A phenylalanine on a β-strand is the most distinctive residue of the site considered here, on the BLUF protein from Rhodopseudomonas. Such a residue can offer a partner both an aromatic ring to pack against and backbone groups for hydrogen bonds. The binder was a nanobody, altered by one substitution at a time. Each variant was compared with the parent sequence, meaning the best design up to that point. All structures and effects on binding described here were predicted by a model, and none was measured in an experiment.

Target sequence: MPERHYRCVYWSRQRMEGGPEQVAAEIESILSAARRNNPHLGITGALAIGRGVFAQLLEGKRYAVEMVFEKIQRDERHGEVQVLAFGPADERAFPHWPMARLEPGSDDQVRIVPIGDDTDVGATHPEARRLLDIVRALATE

Starting nanobody: QVQLVESGGGLVQPGRSLRLSCAASGYDESFIYMAWYRQAPGKQRELVASIVGDTFINYADSVKGRFTISRDNGKNTVYLQMNSLKPEDTAVYYCNVDSNAYWGQGTQVTVSS

Residues are numbered sequentially along each chain, without an antibody numbering scheme, which makes that phenylalanine target Phe86. The starting nanobody could not be placed on the target with confidence, so its contacts were unknown.

## Variant 1: Asp98Phe

Asp98Phe replaced a small acidic residue in the nanobody's CDR3 loop with an aromatic one. The substitution was predicted to weaken binding. The variant had no reliable placement either, so the cost of losing the charge could not be separated from that of adding a ring.

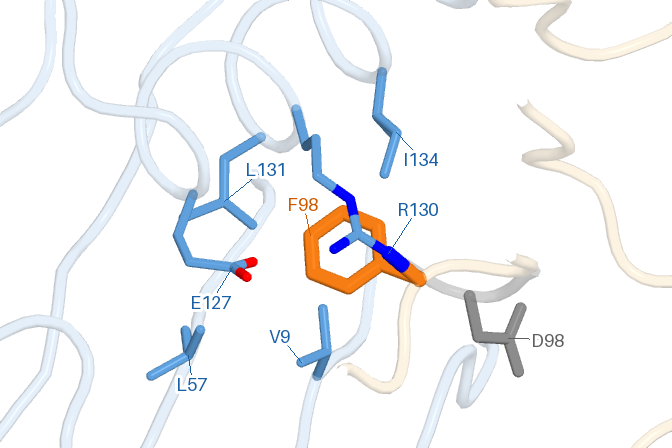
Asp98Phe is shown with the old binder laid onto the new pose, the old side chain in gray, the new in orange, and target residues including Leu57, Arg130 and Ile134 in blue. Only one of the repeated predictions is pictured each time, with dashes for its possible hydrogen bonds; a bond that most other predictions lack is treated as absent in the text.

## Variant 2: Asp98Arg

Asp98Arg, again made in the starting nanobody, reversed the charge and lengthened the side chain. Predicted binding weakened. The position may have been unsuited to a long cation, although no dependable contacts were available to show why.

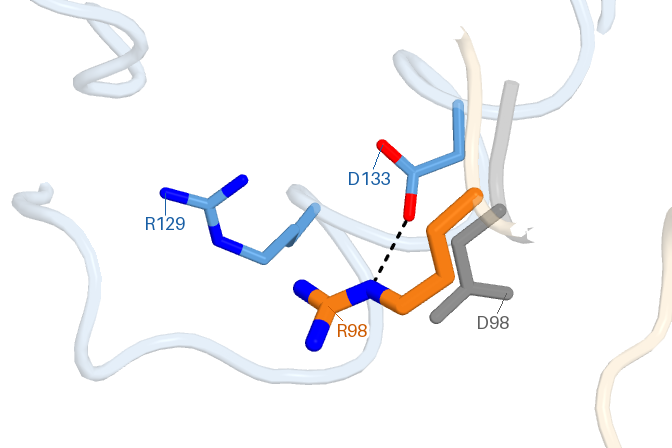
Asp98Arg is shown with target Arg129 and Asp133, with the old binder laid onto the new pose.

## Variant 3: Asp98Glu

Asp98Glu kept the carboxylate and moved it one methylene farther from the backbone. This left predicted binding about the same, and the parent sequence was retained. The pose remained uncertain, but comparison with phenylalanine and arginine suggested that a negative charge mattered more than its exact reach.

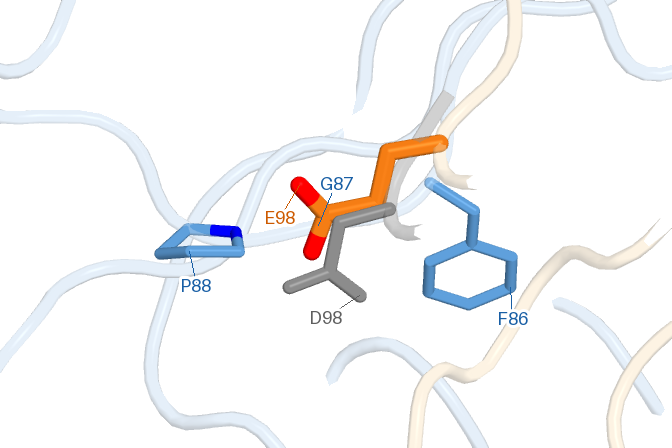
Asp98Glu is shown with target Phe86, Gly87 and Pro88.

## Variant 4: Ile32Arg

In CDR1, Ile32Arg exchanged a branched hydrocarbon, whose partners were unknown, for a long, positively charged side chain. Binding was predicted to weaken. The complex was still poorly defined, leaving both extra length and charge as possible causes.

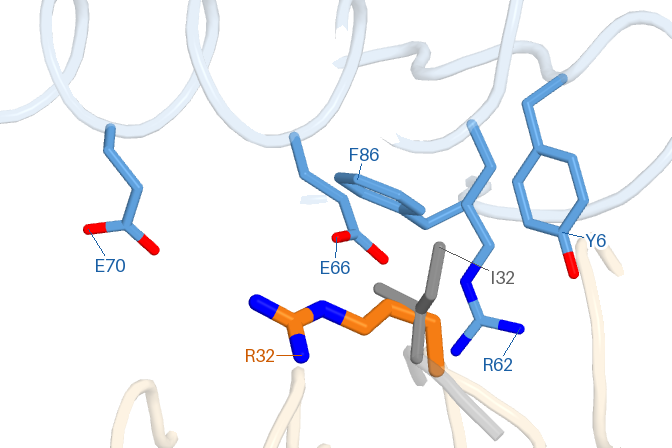
Ile32Arg is shown with target Tyr6, Arg62, Glu66, Glu70 and Phe86.

## Variant 5: Phe56Val

Phe56Val reduced an aromatic CDR2 residue, also without established contacts, to a small aliphatic one. The model predicted weaker binding and settled on no trustworthy pose. Since both residues are hydrophobic, the size or flat shape of the ring may have supplied something valine could not.

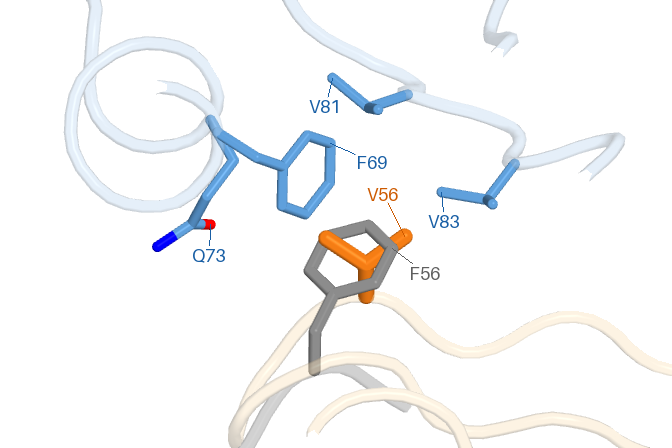
Phe56Val is shown with target Phe69, Gln73, Val81 and Val83.

## Variant 6: Ile32Phe

Ile32Phe kept nanobody position 32 nonpolar while making it bulkier. It was predicted to weaken binding. There was no reliable interface to inspect, but two larger residues, one charged and one neutral, had now fared poorly here, which hinted at limited space.

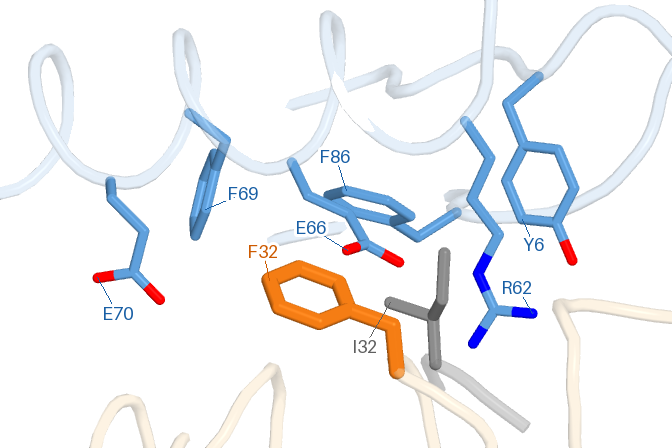
Ile32Phe is shown with target residues including Tyr6, Arg62, Phe69 and Phe86.

## Variant 7: Asp98Tyr

Asp98Tyr replaced the CDR3 aspartate with a ring bearing a hydroxyl. The prediction was for weaker binding, with the placement unresolved. A group able to form hydrogen bonds apparently did not make an aromatic residue an adequate replacement for the acid.

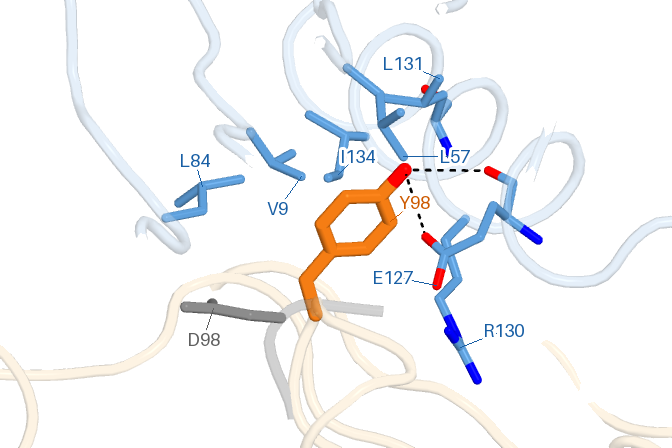
Asp98Tyr is shown with target residues including Leu84, Glu127 and Arg130, with the old binder laid onto the new pose.

## Variant 8: Asp98Thr

Asp98Thr removed the same charge while keeping the side chain small and polar. Modelled binding weakened, so the starting nanobody remained the parent sequence. No firm contacts explained the result, but bulk alone now seemed an unlikely account of the losses at this position.

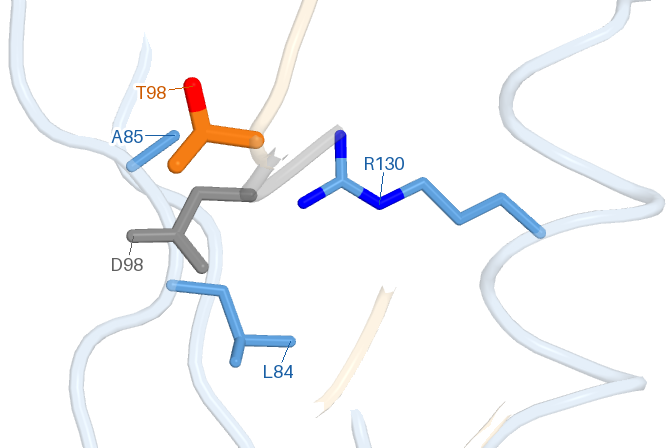
Asp98Thr is shown with target Leu84, Ala85 and Arg130, with the old binder laid onto the new pose.

## Variant 9: Ile32Val

Ile32Val shortened the CDR1 isoleucine by one carbon and preserved its β-branching. The substitution was predicted to strengthen binding, and this variant became the parent sequence.

The nanobody now adopted a well-defined pose, with its Val32 resting against target Tyr6, Arg62, Glu66 and Phe86. Aromatic rings and the hydrocarbon stems of charged residues can together make a suitable surface for a nonpolar group. Given the results for arginine and phenylalanine, valine probably fitted a space that was tight even for isoleucine.

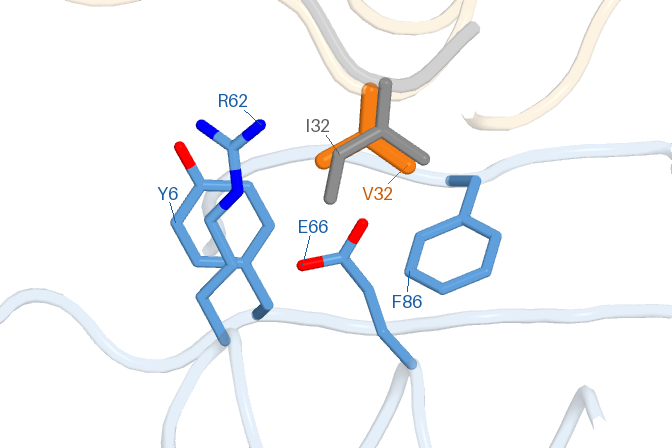
Ile32Val is shown with target Tyr6, Arg62, Glu66 and Phe86.

## Variant 10: Asp28Met

Asp28Met put a flexible, nonpolar side chain in place of a CDR1 aspartate that had no persistent contact with the target. Binding was predicted to weaken greatly, and the defined pose was lost. Direct contacts did not explain this. The aspartate may have helped to shape the loop or contributed through its charge at a distance.

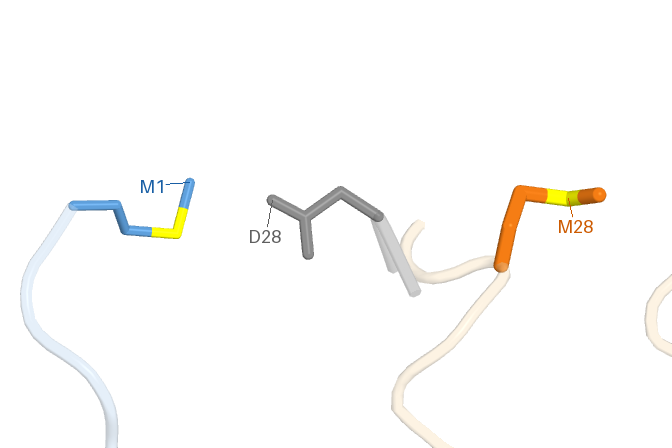
Asp28Met is shown with target Met1, with the variant laid onto the earlier design's pose.

## Variant 11: Ser99Val

Ser99Val changed a CDR3 serine that lay against target Ala85 and formed a hydrogen bond to the backbone of target Phe86. Predicted binding became much weaker, and the nanobody could no longer be placed reliably. Valine both removed the hydroxyl and added a branch, and the added bulk may have crowded the target strand.

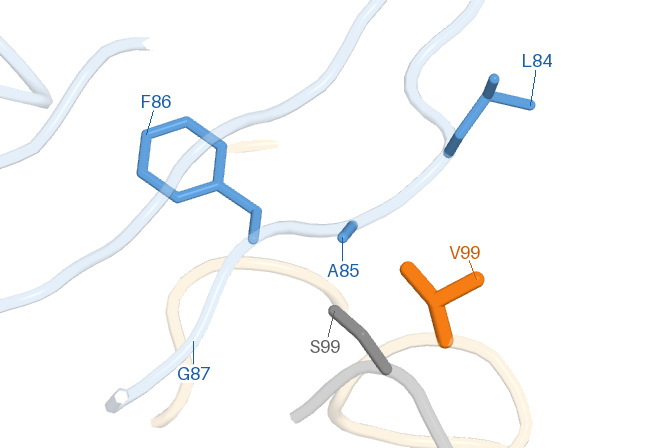
Ser99Val is shown with target Leu84, Ala85, Phe86 and Gly87.

## Variant 12: Ser30Thr

Ser30Thr added a methyl group to a CDR1 serine that hydrogen-bonded to target Arg62 through both its backbone and its side chain. Binding was predicted to be essentially unchanged, and the substitution was not carried forward. Thr30 made the same bonds, presumably because it retained a hydroxyl and had room for the methyl.

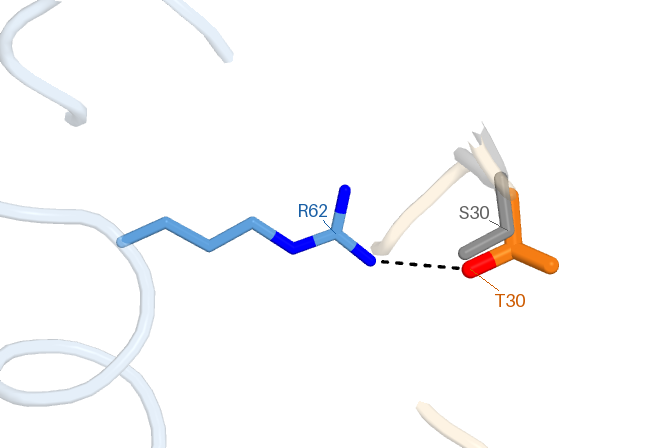
Ser30Thr is shown with target Arg62.

## Variant 13: Ser99Gly

Ser99Gly removed the serine side chain that touched target Ala85 and bonded to the backbone of target Phe86. This was predicted to strengthen binding greatly, and Gly99 joined Val32 in the parent sequence.

The glycine only grazed target Leu84 and Ala85. Elsewhere, nanobody Val32 lost its packing against target Glu66, as did nanobody Asp98 against target Pro88, so added contacts could not account for the gain. Glycine may have relieved crowding or allowed a backbone conformation that is difficult for other residues. Either reading fitted the predicted order of glycine, then serine, then valine.

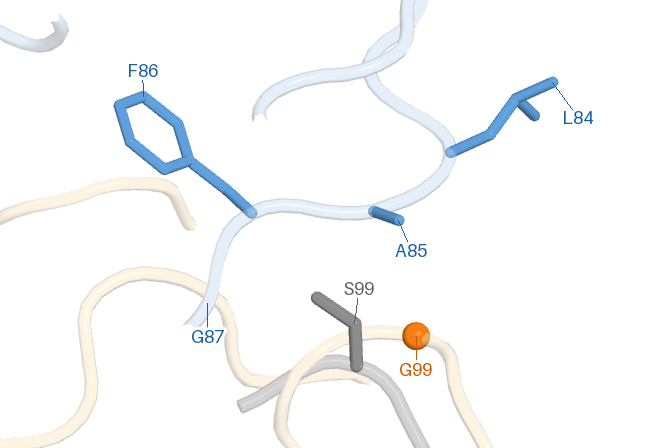
Ser99Gly is shown with target Leu84, Ala85, Phe86 and Gly87.

## Variant 14: Tyr33Val

Tyr33Val took the ring from a CDR1 residue that lay across target Val83, Leu84 and Phe86. The model predicted a severe weakening of binding and gave no dependable pose. Valine was probably too short to cover the hydrophobic stretch of strand that tyrosine had spanned.

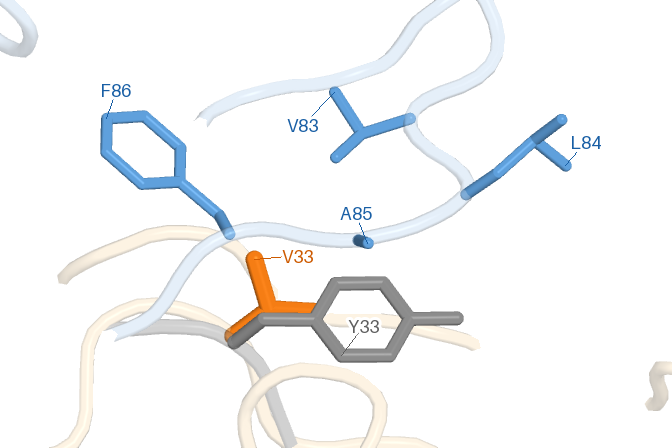
Tyr33Val is shown with target Val83, Leu84, Ala85 and Phe86, with the variant laid onto the earlier design's pose.

## Variant 15: Ser30Asn

Ser30Asn placed an amide where the nanobody serine had engaged target Arg62 through its hydroxyl and backbone. There was little change in predicted binding, and serine stayed. Asn30 kept only the backbone hydrogen bond, which suggested that the side-chain bond contributed little.

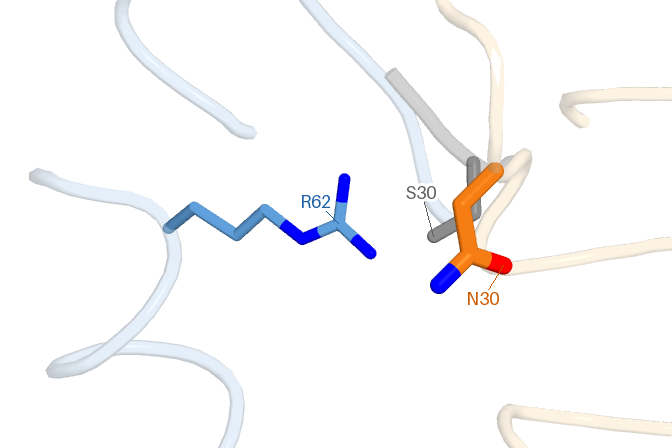
Ser30Asn is shown with target Arg62.

## Variant 16: Tyr27Arg

Tyr27Arg introduced a positive charge at a CDR1 position whose tyrosine rested on target Pro88. Binding was predicted to strengthen, and the substitution entered the parent sequence.

Arg27 maintained the contact with Pro88 but sat close to target Arg4, a pairing of like charges that would ordinarily be unfavorable. Farther away, nanobody Glu29 gained packing against target Tyr6, and nanobody Asn58 gained a hydrogen bond to the backbone of target Val83. A small adjustment across the interface may therefore have outweighed the local repulsion.

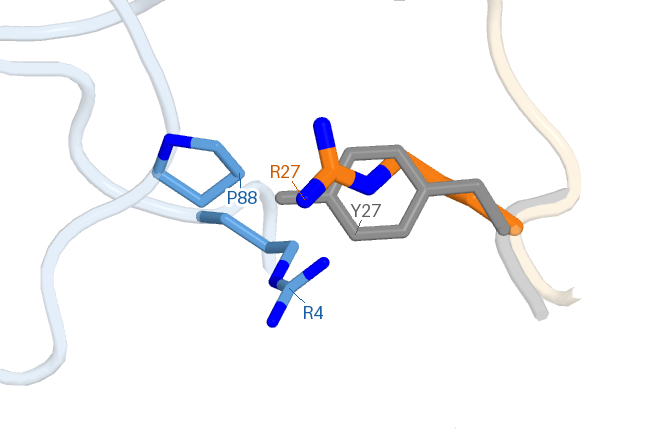
Tyr27Arg is shown with target Arg4 and Pro88.

## Variant 17: Val32Lys

Val32Lys put a long cationic side chain where the nanobody valine nestled among target Tyr6, Arg62 and Phe86. It was predicted to weaken binding sharply, and the placement became uncertain. Lysine probably exceeded the available space, like the other larger residues tried here, and may also have been repelled by Arg62.

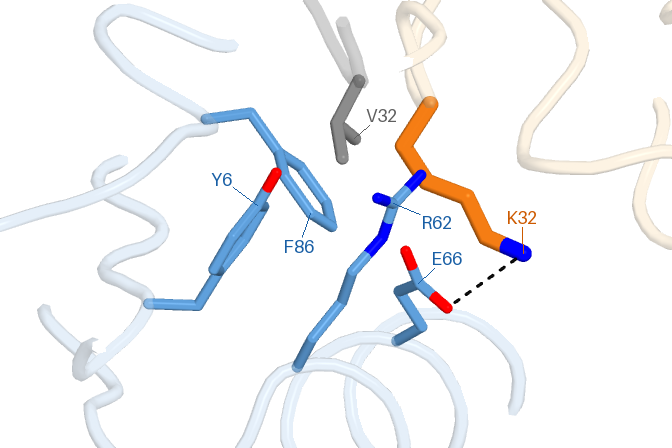
Val32Lys is shown with target Tyr6, Arg62, Glu66 and Phe86.

## Variant 18: Asp98Val

Asp98Val replaced the CDR3 aspartate, which in this parent sequence touched target Gly87 and shared a backbone-to-backbone hydrogen bond with target Phe86. Much weaker binding was predicted, with no reliable pose, and aspartate was kept.

Valine has the same backbone groups, so that bond alone did not explain the loss. Among all replacements at this position, only glutamate had been tolerated. The carboxylate may have supported the loop's conformation or provided a longer-range attraction, since no salt bridge to the target was seen.

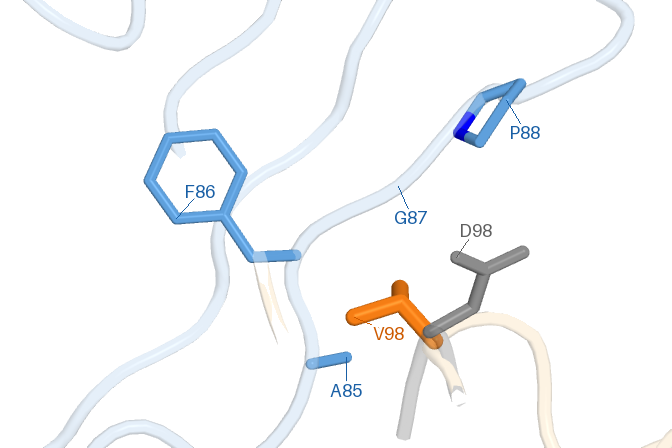
Asp98Val is shown with target Ala85, Phe86, Gly87 and Pro88, with the variant laid onto the earlier design's pose.

## The resulting design and the preferences of the site

The best design was Tyr27Arg/Ile32Val/Ser99Gly. It had a confidently modelled interface and was predicted to bind far more strongly than the starting nanobody.

Final nanobody: QVQLVESGGGLVQPGRSLRLSCAASGRDESFVYMAWYRQAPGKQRELVASIVGDTFINYADSVKGRFTISRDNGKNTVYLQMNSLKPEDTAVYYCNVDGNAYWGQGTQVTVSS

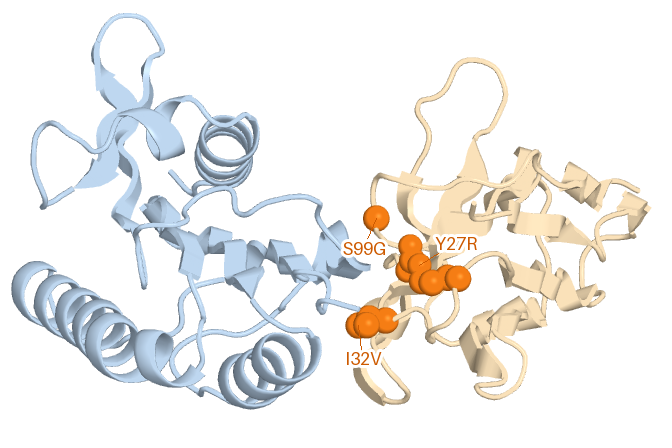
The whole final complex is shown with the target in pale blue, the binder in pale orange and the side chains changed by Tyr27Arg/Ile32Val/Ser99Gly as orange spheres.

The predictions favored a binder that followed the target segment from Val81 to Pro88, bonding to its backbone and covering its hydrophobic side chains. Nanobody Tyr33 and Asp98 paired their backbones with that of target Phe86, while nanobody Asn58 bonded to the backbones of target Val81 and Val83. Nanobody Val32, Tyr33 and Val52 gathered around Phe86, and nanobody Phe56 covered target Phe69, Gln73, Val81 and Val83. Target Arg62 formed a salt bridge with nanobody Glu29 and hydrogen bonds with nanobody Ser30. Binder positions 29, 52 and 58 were never varied, so their roles rested on the modelled structure alone.

On the binder, the predictions favored keeping the aromatic rings at positions 33 and 56, with a compact valine at 32, glycine at 99 and an acidic residue at 98. Arginine was preferred to tyrosine at 27, and position 30 accepted each of the small polar residues tried. They argued against shrinking either ring to valine, enlarging 32 or 99, removing the charge at 98, or treating Asp28 as dispensable because it lacked a steady contact with the target.